User: A tryptophan stands out in the strands of my target, a DUF1579 domain-containing protein from Mucilaginibacter, where it forms an aromatic patch with its neighbours. How does my 75-residue minibinder meet it?

Target: MIIKKKPKPNPELKKLDKLVGIWNVSGEVCGQVSYSWMEGGFFLVQYVDLEGAKGLEFIGYDEEKGVLRSHYFDDDGKVLEYTYKINETDHIVSIDMPGIKGDFNGKYSNNGNTISGNWHWKQNGEELGYKAIFTKVHLS

Starting binder: MTKSDKLFERLSRQVVKIANKEVGANAVEPVFFREGGRLSVSFERAEGSDVSDEAFEKALELAEEFLAIANIFIG

In silico complex, binder last:
């Protein structure tokens, strides 16, 4: 006999709890991002506004690959996929799509209320990147 | 110059390098402009240059392709 159970969010999603709230982005790119859980707890929703470049991101768990994976929908009509590696000290975001490869390597500080890091990518043999600092302004 | 302007300046220099590699130094004049958090470019032929239409269009195409990827990371 098979008894159906209500699905539960993967425990790895708990690593995203510390993102919940509103963050000011500063450094070489500026703006604001916010994170909130969608009802059910399967997706953390990120709203992005980087100096007018806007998007909406859904961060979930990919059971097949065993990773935190997101889909980002921007105001230019692009759909991008990222992966997240989150622990007590690290906030790592990666993109690896055809023609698009890069990483954000961030570190938590200030009791988890600051993320400081760098985007890095290559184009035409050149190493490119910039620094960004995320500072939480509201604790949810 | 803001921190955001310094990043755009670095990206603009890469566009100039792309253009110069394709059509030679000082053959085109890039004109950069912003659309929110994103960088855009157009090219004008430099005074006295004899860049072919084909080379000019290829240089612009390569510059636009460069910016399309860079803008994914900055906007």
């Amino acid at each position: 006999m098979i008894i159906k159970k209500k699905p539960k969010p993967n425990p790895e999603l708990k690593k995203l709890d510390k993102l919940v709230g509103i963050w000011n982005v500063s450094g070489e790119v500026c703006g604001q991002v916010s994170y909130s859980w969608m009802e059910g707890g399967f997706f953390l929703v990120q709203y992005v506004d980087l100096e007018g470049a806007k998007g909406l991101e859904f961060i979930g768990y990919d059971e097949e690959k065993g990773v935190l994976r997101s889909h980002y929908f921007d105001d230019d009509g692009k759909v991008l996929e990222y992966t997240y590696k989150i622990n007590e000290t690290d906030h790592i975001v990666s993109i690896d799509m055809p023609g698009i490869k890069g990483d954000f390597n961030g570190k938590y500080s200030n009791n988890g209320n600051t993320i400081s890091g760098n985007w890095h990518w290559k184009q035409n043999g050149e190493e490119l990147g910039y620094k960004a600092i995320f500072t939480k302004v509201h604790l949810s | 110059m803001t921190k955001s302007d310094k990043l755009f300046e670095r990206l603009s220099r890469q566009v100039v390098k792309i253009a110069n590699k394709e059509v030679g130094a000082n053959a085109v004049e890039p004109v950069f402009f912003r659309e929110g958090g994103r960088l855009s470019v157009s090219f004008e032929r430099a005074e006295g240059s004899d860049v072919s239409d084909e080379a000019f269009e290829k240089a612009l195409e390569l510059a636009e392709e460069f910016l399309a990827i860079a803008n994914i990371f900055i906007g």

Reply: Every structure and binding effect here comes from computation, not experiment. Binder F73, in helix 2, rests against that tryptophan, W121, and target W119, I95 and I100. From helix 1, binder L7 touches target Y130, and R10 forms a salt bridge with target E28.

User: Is L7R with I18V an upgrade?

Reply: No, a large predicted downgrade. In helix 1, R7 keeps target Y130 and adds E28, while V18 meets target Q123, N124 and E126, where I18 only grazed N124. The binder also shifts, so neither swap can be blamed alone.

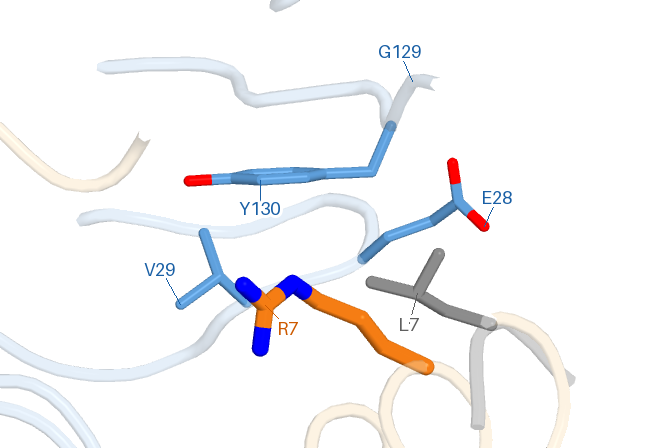
L7R beside target E28 and Y130, with the old side chain gray, the new one orange and target residues blue. The close-ups each come from a single predicted structure, whose polar contacts are dashed; the text goes by what most predictions agree on, which may be fewer bonds.

User: Is binding enhanced by the I72L and G75R variant?

Reply: Yes, predicted binding is enhanced, and both swaps enter the working design. L72 in helix 2 keeps isoleucine's contacts with target K78, L80 and I100. The terminal glycine hardly reached the target, whereas R75 forms a salt bridge with target E57, hydrogen-bonds to Q46 and Y84, and lies against Y72, Y82 and W119. That acidic, aromatic pocket plausibly suits arginine's flat, charged tip.

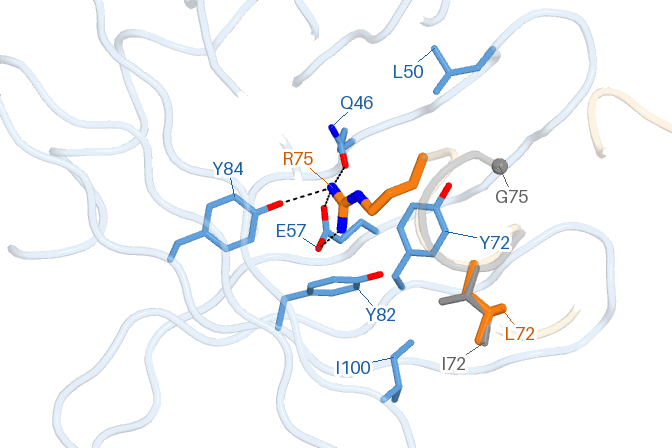
G75R and I72L among target Q46, E57, Y82, Y84 and I100, with the old binder laid onto the new pose.

User: Is L72K likely to strengthen binding?

Reply: No, it is predicted to weaken it greatly. No reliable pose emerges. Lysine may be unwelcome because it brings positive charge beside target K78 and the greasy L80 and I100 that leucine covered.

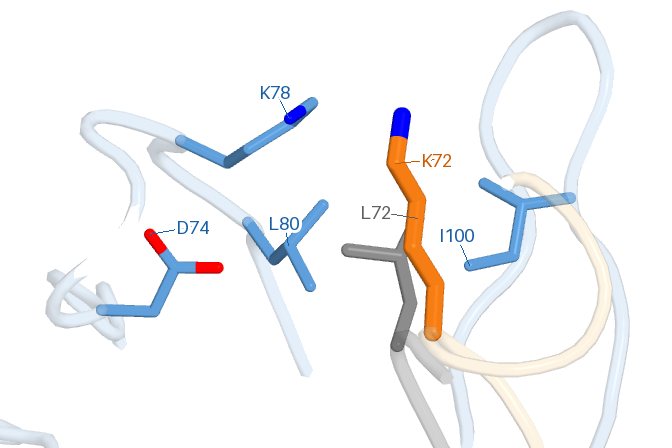
L72K laid onto the earlier pose, near target K78, L80 and I100.

User: Is K6R with G36L an upgrade?

Reply: No, a steep computed downgrade, with no dependable placement. K6 in helix 1 only brushed target E28, while loop residue G36 made a backbone hydrogen bond with target A53. Leucine might disturb that loop, but the swaps are not separated.

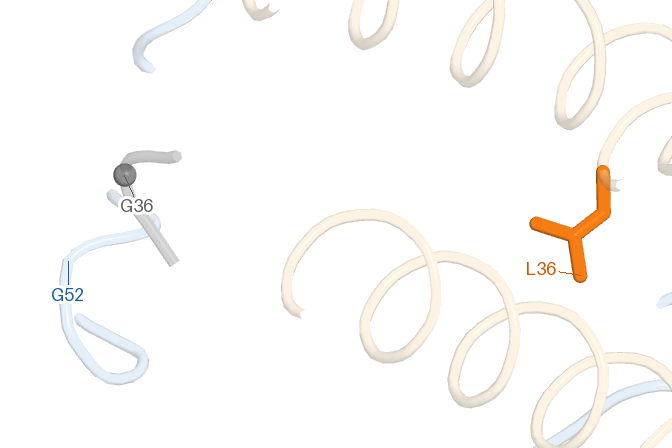
G36L laid onto the earlier pose, near target G52.

User: Does L7W with R34H enhance binding?

Reply: No, predicted binding is sharply diminished. W7 keeps target Y130 and adds W121, but H34 in strand 1 loses arginine's salt bridge to target E51. Either the added bulk or the lost charge pair could be responsible.

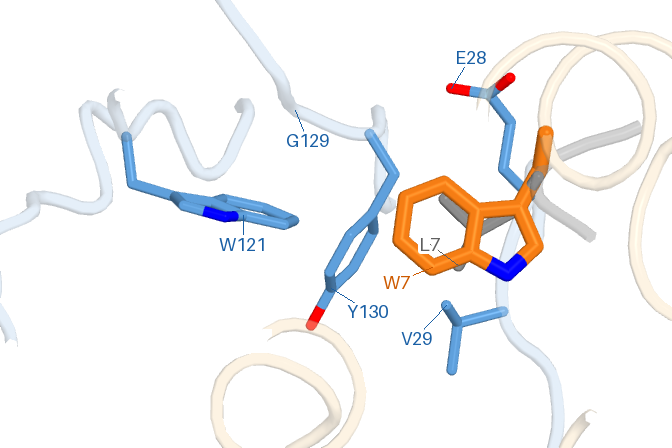
L7W beside target W121 and Y130.

User: Is Q14N with R75E likely to strengthen binding?

Reply: No, it is expected to weaken it severely, and the pose becomes uncertain. Q14 in helix 1 touched target E126. The likelier culprit is E75, which would offer an acid to the acidic target E57, though this pair cannot prove it.

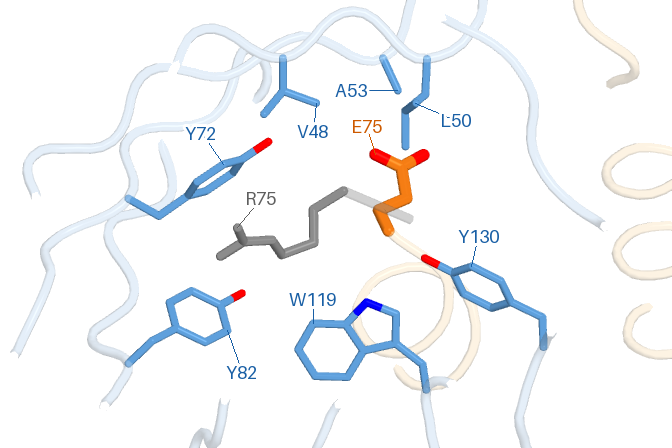
R75E laid onto the earlier pose, among target Y72, Y82, W119 and Y130.

User: Is R38K with R75G an upgrade?

Reply: No, a large modelled downgrade. In strand 2, K38 still finds acids, pairing with target D75 and D76 instead of D74 and D75. Binder G75, however, gives up the whole network around target E57, which suggests that the terminal arginine matters more.

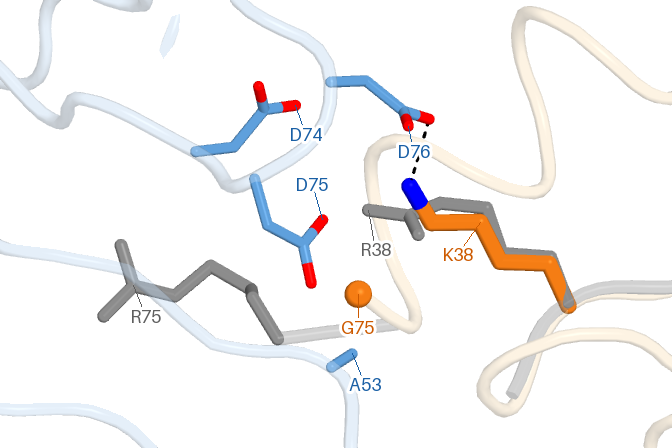
R75G and R38K near target A53, D74, D75 and D76, with the old binder laid onto the new pose.

User: Is binding enhanced by the G36A variant?

Reply: No, it is diminished in the prediction. The loop loses its backbone hydrogen bond to target A53. Glycine can adopt backbone shapes that other residues resist, so even a methyl group may be too much here.

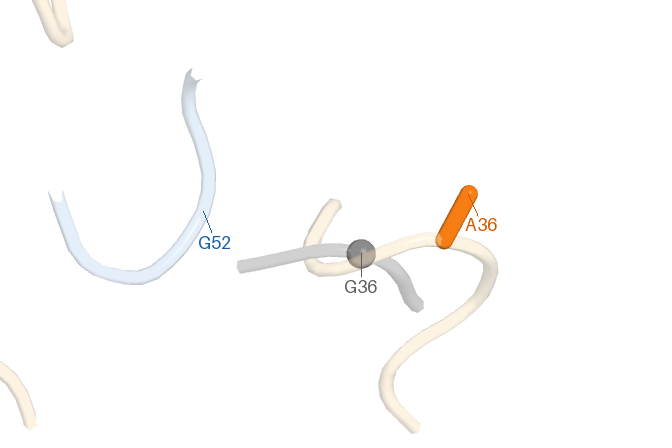
G36A beside target G52.

User: Is R10L likely to strengthen binding?

Reply: No, much weaker binding is predicted, with no trustworthy pose. R10 paired with target E28 and hydrogen-bonded to the backbone of G129. Leucine's side chain can do neither, so helix 1 probably loses an anchor.

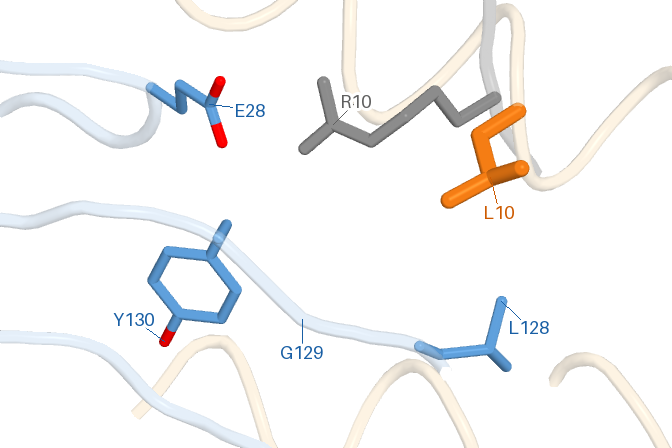
R10L near target E28 and G129.

User: Is G36D an upgrade?

Reply: No, a predicted downgrade. Aspartate merely grazes target G52, and the backbone bond to A53 disappears again. Since neutral alanine also loses it, the missing glycine seems more important than the added charge.

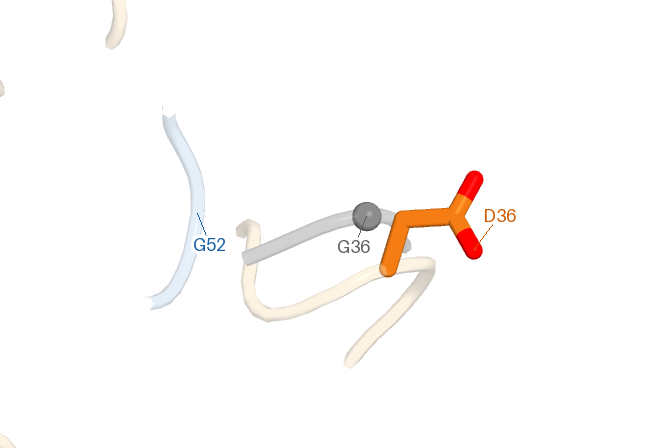
G36D beside target G52.

User: Does N26D enhance binding?

Reply: Yes, computed binding is enhanced, and D26 joins the working design. Neither residue at this loop position keeps a target contact. Elsewhere, binder L11 gains target W121 and binder I18 gains target Q123 and E126, while some contacts lapse, including binder R38's bridge to target D75. Any benefit looks indirect, and the contacts do not explain it.

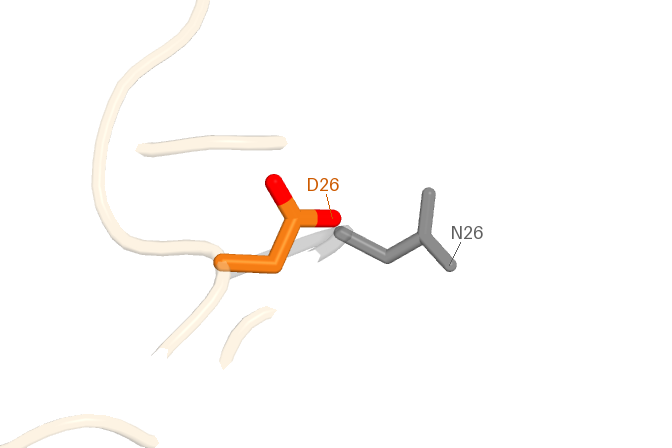
N26D with the old binder laid onto the new pose and no target residue near enough to draw.

User: Is L72M with I74E likely to strengthen binding?

Reply: No, it is predicted to weaken it markedly, leaving no convincing pose. Methionine keeps position 72 greasy, whereas glutamate puts charge where the binder's tail residue I74 lay against target A53 and Y130. That makes I74E the stronger suspect, though it is not isolated.

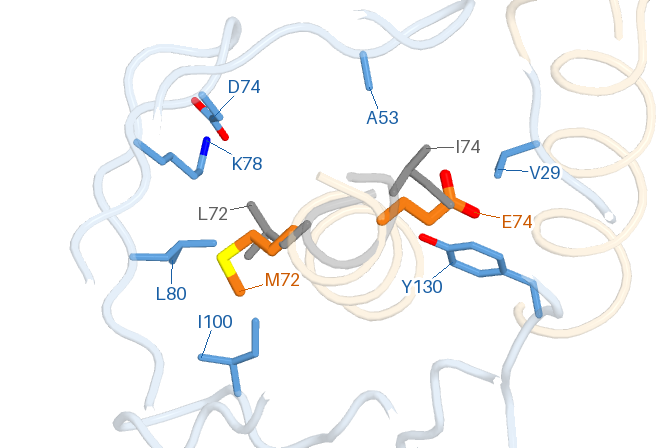
L72M and I74E laid onto the earlier pose, near target A53, K78, L80, I100 and Y130.

User: Is A68E an upgrade?

Reply: No, more of a sidegrade in the prediction, so A68 stays. This helix 2 alanine had no lasting contact, and glutamate adds a salt bridge to target K78. The pairing may only repay the cost of shedding water.

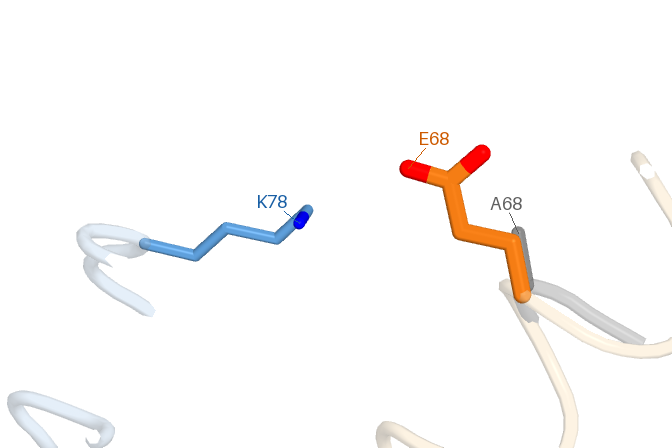
A68E beside target K78.

User: Is binding enhanced by the I74S variant?

Reply: No, modelled binding is greatly diminished. Serine only skims target L50 and Y130, where isoleucine nestled against A53 and Y130. Contacts also rearrange elsewhere, with binder L11 and I18 losing partners. Position 74 appears to need hydrophobic bulk.

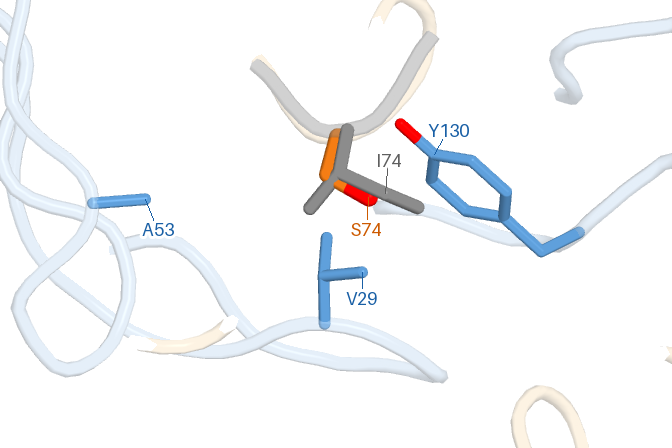
I74S near target V29, A53 and Y130.

User: Is L7Y with L72Y likely to strengthen binding?

Reply: No, far weaker binding is expected. Both tyrosines keep the leucines' contacts, with binder Y7 adding target E28 and V29, and binder Y72 a backbone hydrogen bond with target Y82. But binder L11 leaves target W121, and R75 loses its backbone bond with target Y130. One or both rings may displace their neighbours.

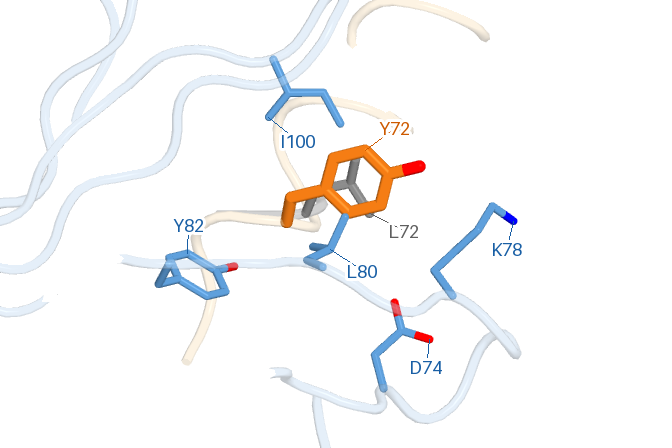
L72Y among target K78, L80, Y82 and I100.

User: Is L72H an upgrade?

Reply: No, a computed sidegrade, so L72 stays. Histidine keeps target K78, L80 and I100 and adds a backbone hydrogen bond with Y82. Being mostly uncharged, it may be tolerated where lysine is not.

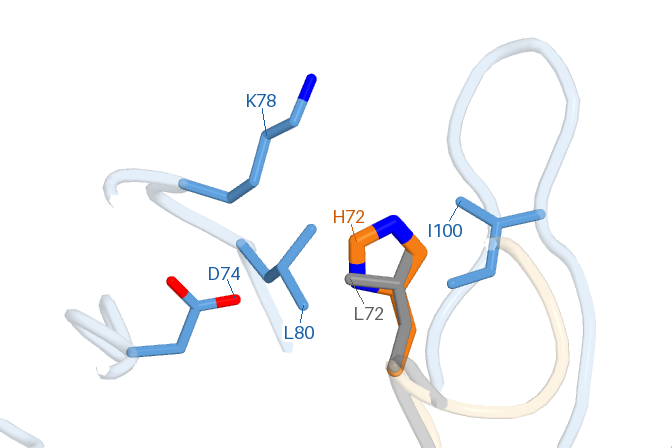
L72H near target K78, L80 and I100.

User: Does L11P with F73W enhance binding?

Reply: No, predicted binding is heavily diminished, and no pose is credible. L11 touched target W121, while F73 fitted among target I95, I100, G102, W119 and W121. Proline could disrupt helix 1, tryptophan could overfill the pocket, or both.

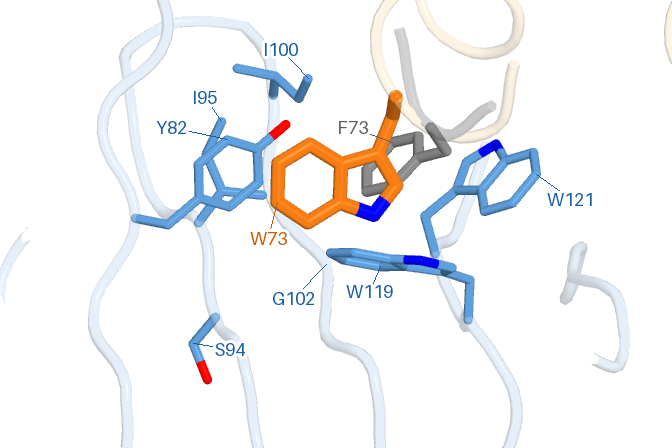
F73W laid onto the earlier pose, among target I95, I100, W119 and W121.

User: Which design comes out best?

Reply: The one carrying I72L, G75R and N26D, which is predicted to bind far better than the start, with a confidently modelled interface.

Its sequence: MTKSDKLFERLSRQVVKIANKEVGADAVEPVFFREGGRLSVSFERAEGSDVSDEAFEKALELAEEFLAIANLFIR

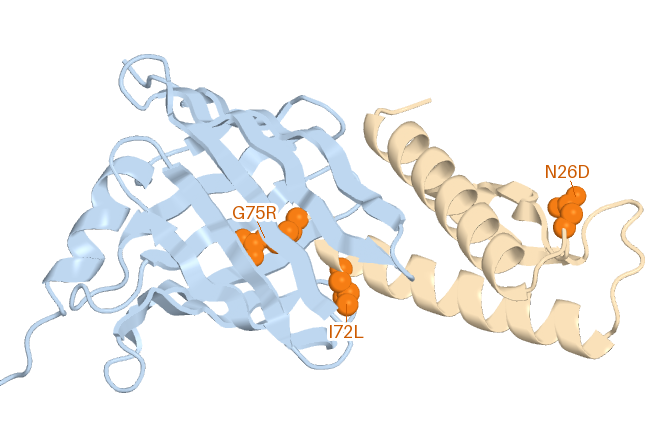
The whole final complex, with the target pale blue, the binder pale orange and side chains that differ from the start as orange spheres.

User: What does this target want from a binder?

Reply: The predictions favor a closely fitted binder C-terminus: leucine or histidine at 72, phenylalanine at 73 against the target's tryptophans, hydrophobic isoleucine at 74, and arginine at 75 reaching target E57 and the surrounding aromatics. They also favor binder R10 opposite target E28, glycine at 36 for backbone pairing, and, for unclear reasons, aspartate at 26.

They disfavor lysine at 72, a small polar residue at 74, replacing G36, and removing the arginine at 10 or, probably, 75. Larger residues at 7 or 73 and proline at 11 also look risky, although each appears only alongside another swap.